Designing a minibinder against ferrous iron transport protein A

The binder covered an exposed strand of the target, a hydrophobic patch on the helices to one side, and a phenylalanine- and proline-bearing surface on the other. The target was ferrous iron transport protein A from the TACK group of archaea.

Target sequence: MEAVSLDSVREGARVTVLQINGDGWVRRLYQMGVLPGSKLEVVFNRGFGPLIVRVGDTEISIGRGIARKILVRVDES

Starting binder, 85 residues: QNFEEFPDDFIIPIKNIKPEKEEDEYLVLIEEMKIFLKLIEEYYKYYLEKFEEKGISKKELNMMYYFFKSIGEKQLEELKKKLNQ

In silico complex, binder last:
């Protein structure tokens, strides 16, 4: 079982959201289509600074504090 | 000193945003993008003081900054165009 936080996922990887450990901002994620079971692609991650992920046809910039609280499984490409 | 860790808890849609037709929704997105641009500026200021300590080259920092700044400015302009149509 390879569950990791989203902020640790390399650029180009596709992931499936397992769990979101948060408050306050979780509703925004759901409204953008980011919820358990969602498929994301990591578009930008340099190990520092915000991430960019793609969900469907939308790209979202996510701060690292939030990304740390999103548990994902890296999918086979 | 007030930036022991940069506060980076934000979520901002930056591409292929389709507001559902309300003018006040465009206004909200415009304000969110202004906030995003301010956050990118504060991020840059923070890392200018910390980049060597964090193992980041100044070149990498500048490239990341201009990348996000360009995205935010383009999206802001597109949102303003949609609001004025």
């Amino acid at each position: 079982m390879e569950a990791v936080s989203l902020d640790s996922v390399r650029e180009g990887a596709r992931v499936t959201v397992l769990q979101i450990n948060g408050d306050g901002w979780v509703r925004r994620l759901y409204q953008m289509g980011v919820l358990p079971g969602s498929k994301l692609e990591v578009v930008f991650n340099r190990g520092f600074g915000p991430l960019i992920v793609r969900v469907g046809d939308t790209e979202i910039s996510i701060g690292r504090g939030i990304a740390r609280k999103i548990l994902v499984r890296v999918d086979e490409s | 000193q007030n930036f022991e860790e940069f506060p980076d808890d934000f979520i901002i849609p930056i591409k292929n945003i389709k507001p559902e037709k309300e003018e006040d929704e465009y206004l909200v997105l415009i304000e969110e993008m202004k906030i995003f641009l301010k956050l990118i500026e504060e991020y840059y200021k923070y890392y200018l003081e910390k980049f060597e300590e964090k193992g980041i080259s100044k070149k990498e920092l500048n490239m990341m900054y201009y990348f996000f700044k360009s995205i935010g400015e383009k999206q802001l302009e597109e949102l303003k165009k949609k609001l004025n149509q």

Nothing was measured at the bench; all structures and effects came from computational prediction. Each candidate was built on the best design so far, the baseline, and its substitutions were discarded unless stated otherwise. Residues belong to the binder unless marked as the target's.

The first candidate carried Y43W in helix 1, where tyrosine lay against target F48, G49 and P50 and hydrogen-bonded to that glycine's backbone. It was expected to enhance affinity and became the baseline. Tryptophan covered the same residues without the hydrogen bond, suggesting that a broad ring mattered more here.

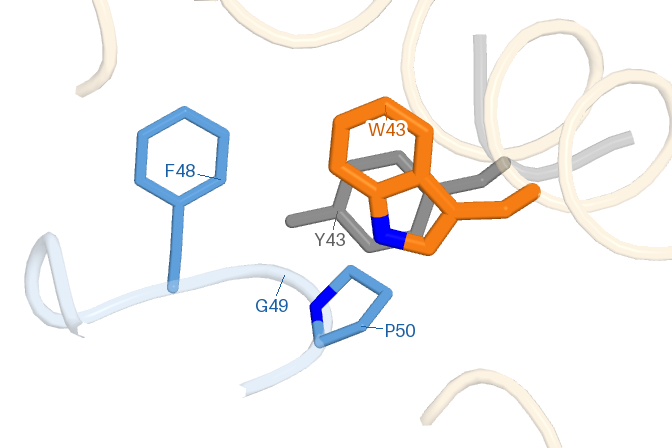
Y43W beside target F48, G49 and P50, with the old side chain gray, the new one orange and the target's residues blue. These views use one predicted model apiece and draw its polar contacts as dashes; a bond that most other predictions lack is treated as absent in the text.

Next came I17Y, M63K and M64Q. I17 had a backbone hydrogen bond to target D57, M63 had no lasting contact, and M64 touched target F44, R46 and F48. Predicted affinity hardly moved. Y17 shifted to target M32 and T58 while Q64 lost target R46, so gains and losses may have balanced.

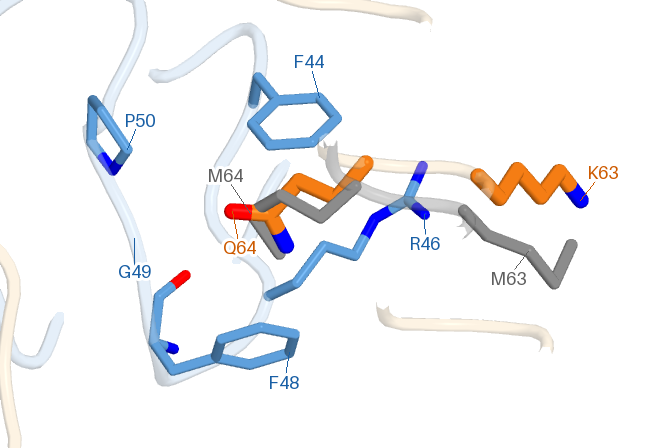
M64Q and M63K with target F44, R46 and F48.

I14K, M64I and F67Y altered the binder's strand and helix 2. I14 had rested on target I52 and E59 to S61, M64 around target F48, and F67 on target F44 and I52. The combination was expected to reduce affinity sharply. K14 kept only target E59, and K15 lost its backbone bond. A charge in a hydrophobic site was a plausible cause, though not isolated.

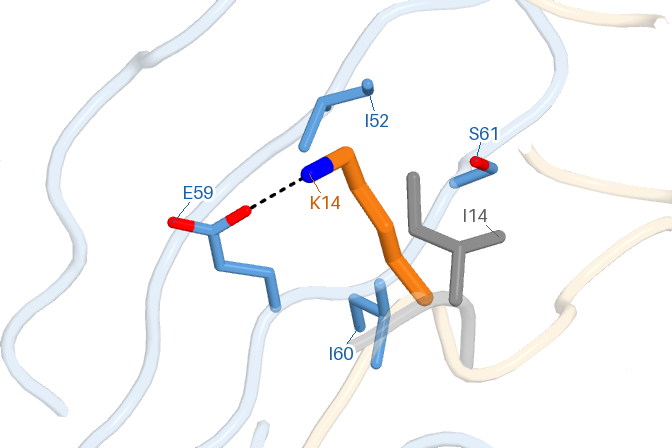
I14K with target I52, E59, I60 and S61.

L61G removed a helix 2 side chain that grazed target F48. Expected affinity fell. Glycine made no stable contact and W43 lost target P50, perhaps because glycine loosened the helix.

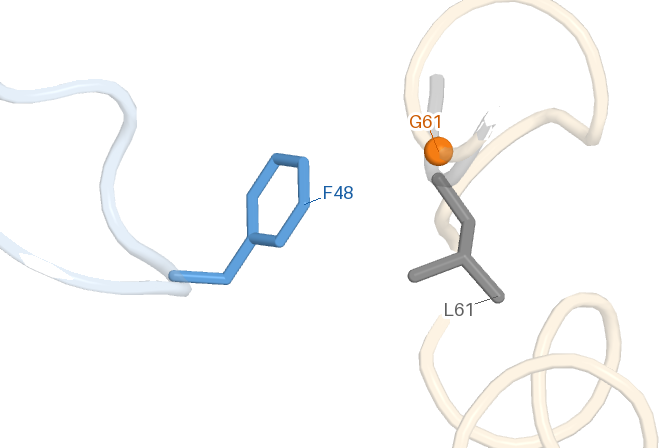
L61G beside target F48.

I11Y, E32D and F67V were tried together. I11 had touched target W25, L29, M32 and I66, E32 formed a salt bridge with target R28, and F67 covered target F44 and I52. The set was expected to reduce affinity. Y11 made broader contact and D32 kept the bridge, but V67 no longer reached the target, making the lost ring the likeliest cause.

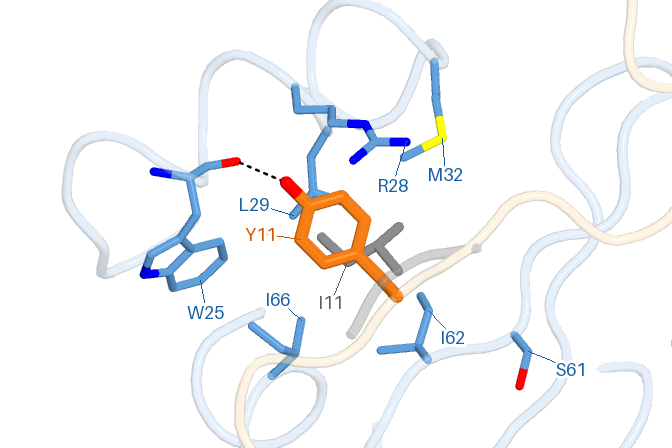
I11Y among target W25, R28, L29, M32 and I66.

K18F replaced a loop lysine that brushed target D57. No real change in affinity was predicted. The ring found no lasting partner, consistent with a peripheral position.

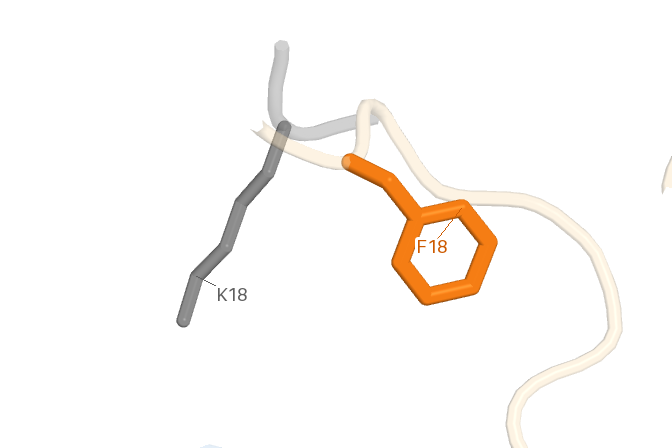
K18F, with the old binder laid onto the new pose.

D9S, F10I and I14F followed. D9 had skimmed target I66, F10 lay on target P50, S61 and G63, and I14 on target I52 and the exposed strand. Reduced affinity was expected. I10 made only glancing contacts and lost the backbone bond to target G63, while F14 stopped packing against target E59 and I60. Either change of shape could have spoiled the fit.

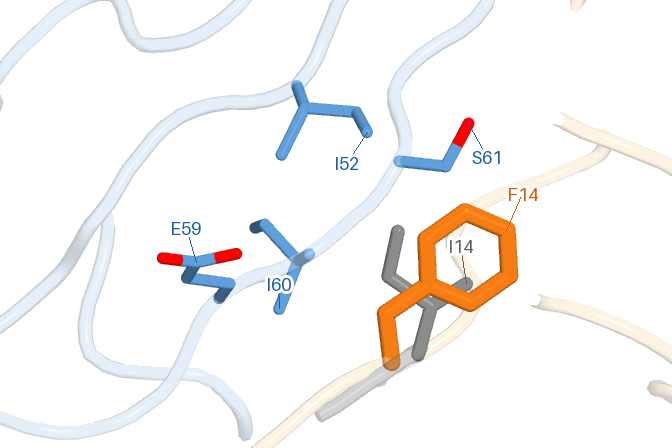
I14F with target I52, E59, I60 and S61.

Another candidate paired I14F, at the same strand site, with E60K, whose glutamate had leaned on target F48. This was expected to reduce affinity greatly. No reliable bound arrangement emerged, so contacts could not explain the result.

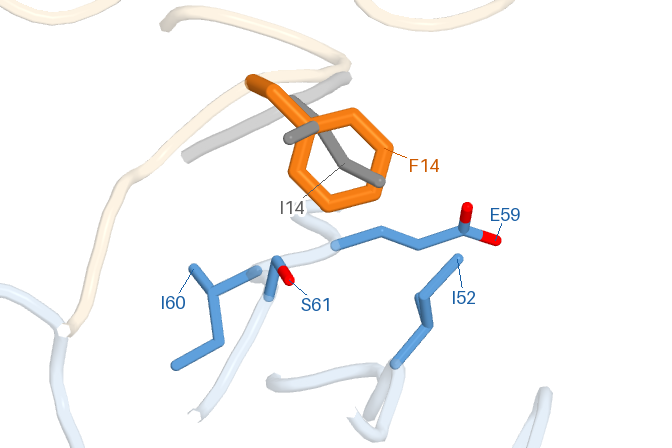
I14F shown with target I52 and E59 to S61.

K18Q and F67I changed the lysine near target D57 and the ring on target F44 and I52. Predicted affinity dropped. Q18 still brushed its partner, but I67 lost target I52, suggesting that isoleucine lacked the reach of phenylalanine.

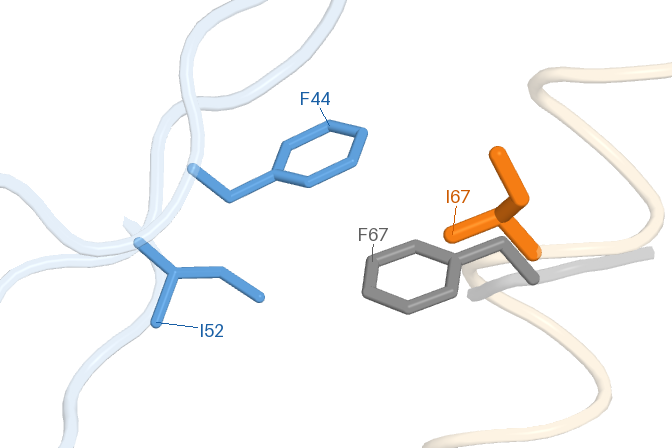
F67I beside target F44 and I52.

I11A, I17Y and E22T involved the isoleucine on the target's helical patch, the one beside target D57, and a loop glutamate without stable contacts. Together they were expected to enhance affinity, and all were kept. A11 touched only target L29, while Y17 met target M32 and T58 and hydrogen-bonded to the backbone of target Q31. D9 also gained a salt bridge to target K69. The strand may have settled differently, but no single substitution could be credited.

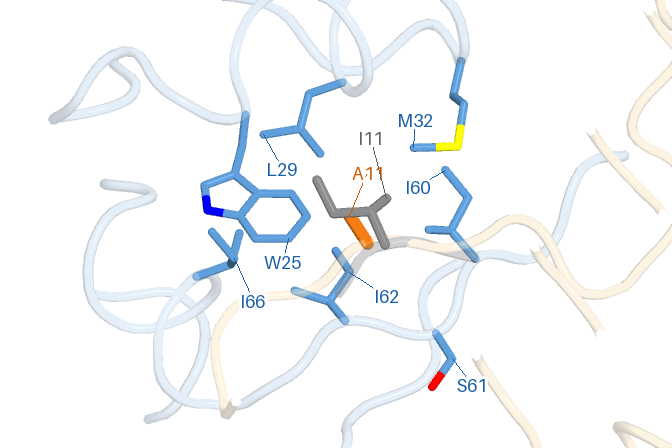
I11A with target W25, L29, M32 and I66.

Then came N16Q, F67Y and F68M. N16 had hydrogen-bonded to target D57 and T58, and the two rings together covered target F44, P50 and I52. The candidate was expected to reduce affinity. Y67 and M68 kept their partners, but Q16 lost its hydrogen bonds and Y17 left target Q31 and M32. Disturbance at the strand's end may have contributed.

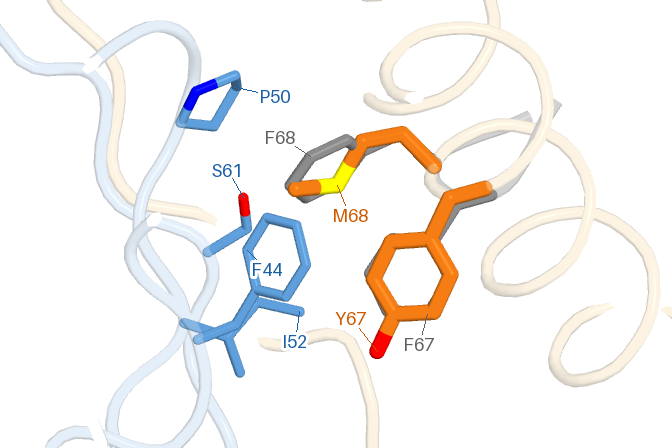
F68M and F67Y with target F44, P50 and I52.

F10K was combined with Y47M. F10 by now nestled among target W25, P50 and S61 to G63, and Y47 lay on target F48. Expected affinity declined. K10 retained only the backbone bond to target G63, and M47 merely grazed its partner, so lost aromatic packing was the probable cost.

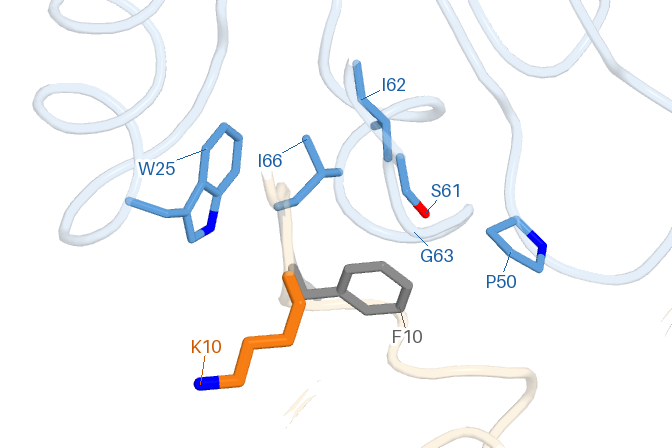
F10K with target W25, P50, I62 and G63.

F10T, I12S and M64Y changed that same phenylalanine, an isoleucine backbone-bonded to target S61, and the methionine on target F44, R46 and F48. A large reduction in affinity was predicted. The binder could not be placed with confidence, leaving the cause uncertain, though other F10 replacements had also fared poorly.

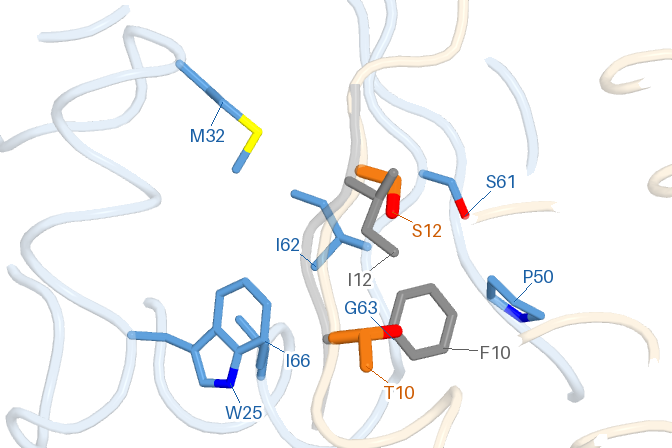
F10T and I12S with target W25, P50, S61 and G63.

F10V, K15V and L61K altered the F10 site, a strand residue paired with target E59, and the leucine near target F48. They were expected to reduce affinity steeply. V15 preserved its contacts, whereas V10 kept just its backbone bond and K61 had no stable partner. The missing ring probably contributed.

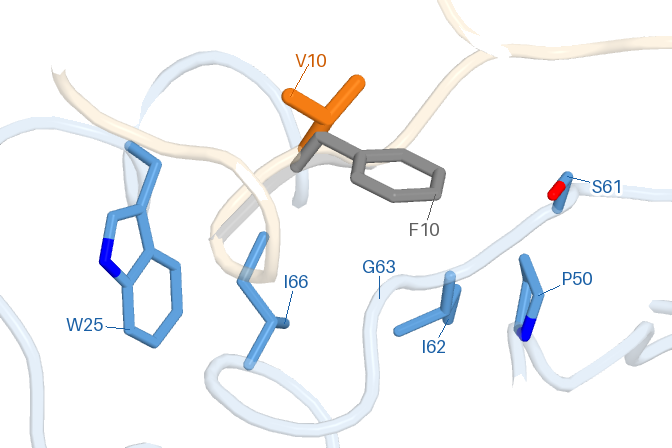
F10V with target W25, P50, I62 and G63.

M64Q was tested alone, at the methionine touching target F44, R46 and F48. It left predicted affinity about the same. Glutamine gave up target R46 but hydrogen-bonded to the backbone of target F48, apparently an even trade.

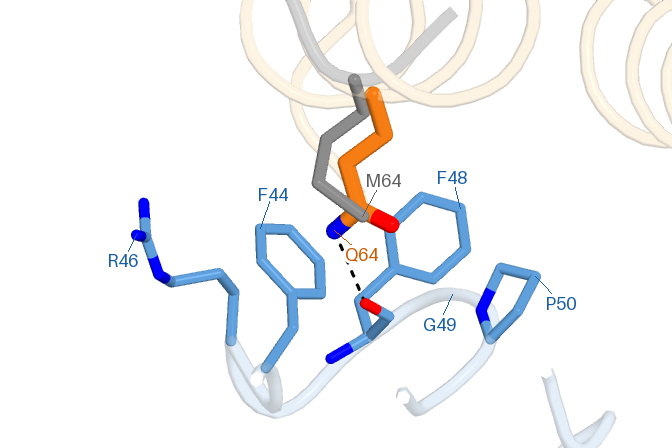
M64Q beside target F44, R46 and F48.

F10Q, also alone, replaced the ring lying among target W25, P50 and S61 to G63. This substitution was expected to reduce affinity. The backbone bond survived while the packing vanished, the clearest sign that the side chain itself mattered.

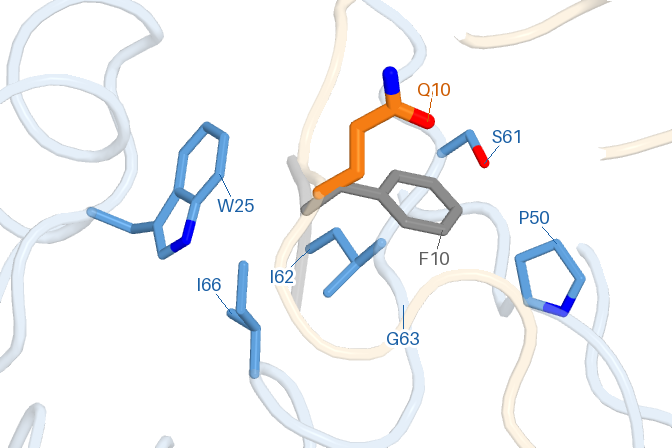
F10Q with target W25, P50, I62 and G63.

E32K, I40V and F68L affected the salt bridge to target R28, a light touch on target P50, and the ring on target F44, P50 and I52. Predicted affinity fell a long way. There was no trustworthy pose to inspect; repulsion from the target's arginine and poorer packing were both possible.

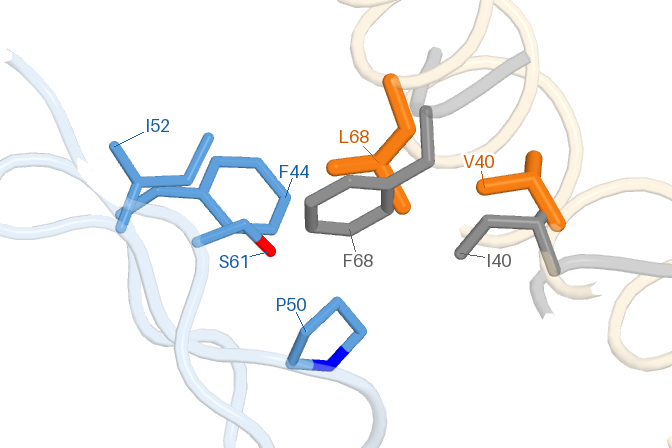
F68L and I40V with target F44, P50 and I52.

K38E and L39V changed helix 1 residues with no persistent target contact. The pair was expected to enhance affinity and entered the baseline. Neither new residue engaged the target, although A11 gained target W25 and Y17 a backbone bond to target D57, while D8 and D9 lost contacts. The effect was presumably indirect.

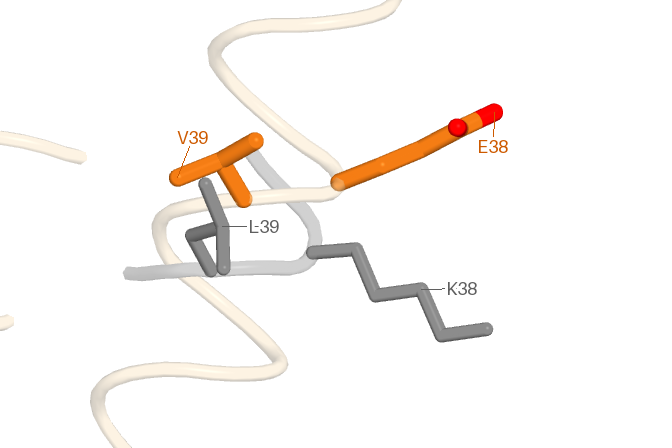
K38E and L39V, with no target residue near enough to draw.

F6N and E42N, at positions without steady contacts, were combined with M64Q, whose methionine lay on target F44, R46, F48 and G49. Enhanced affinity was expected, and all three were kept. Q64 hydrogen-bonded to the backbone of target F48, and Y47 and L61 closed onto that residue. Neither asparagine engaged the target, and M64Q alone had been neutral earlier, so the source of the gain remained unclear.

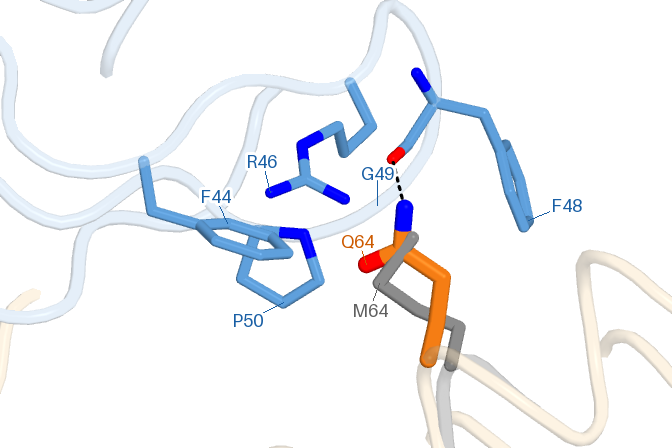
M64Q with target F44, R46, F48 and G49.

That candidate was the best overall, with predicted affinity far above the start. It carried F6N, I11A, I17Y, E22T, K38E, L39V, E42N, Y43W and M64Q.

Final binder: QNFEENPDDFAIPIKNYKPEKTEDEYLVLIEEMKIFLEVIENWYKYYLEKFEEKGISKKELNMQYYFFKSIGEKQLEELKKKLNQ

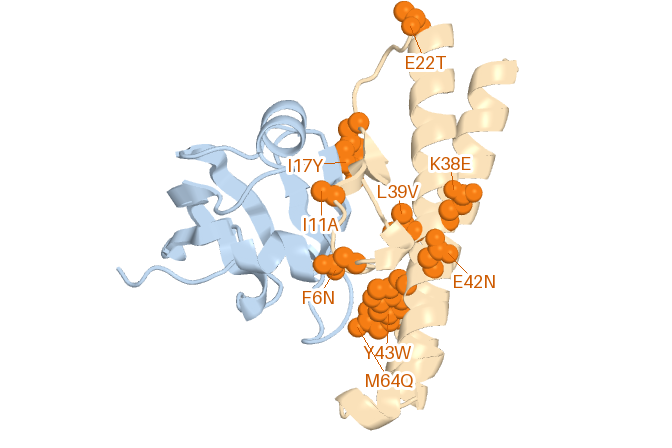
The final complex, with the target pale blue, the binder pale orange and side chains that differ from the start as orange spheres.

The predictions favored a binder that paired its backbone with target E59, S61 and G63 through positions 10, 12, 14 and 15, with phenylalanine at 10 and isoleucine at 14 supplying hydrophobic packing. They also favored aromatic cover for target F44, F48, P50 and I52, from tryptophan at 43 and phenylalanines at 67 and 68. The best design retained an acidic residue at 32 opposite target R28, and accommodated alanine at 11, tyrosine at 17 and glutamine at 64.

They argued against losing the ring at 10, shortening 67 to an aliphatic side chain, or putting glycine at 61. Lysine or phenylalanine at 14, a positive charge at 32 and replacements for F68 also looked worth avoiding, although these, like the changes at 67, were seen only alongside other substitutions.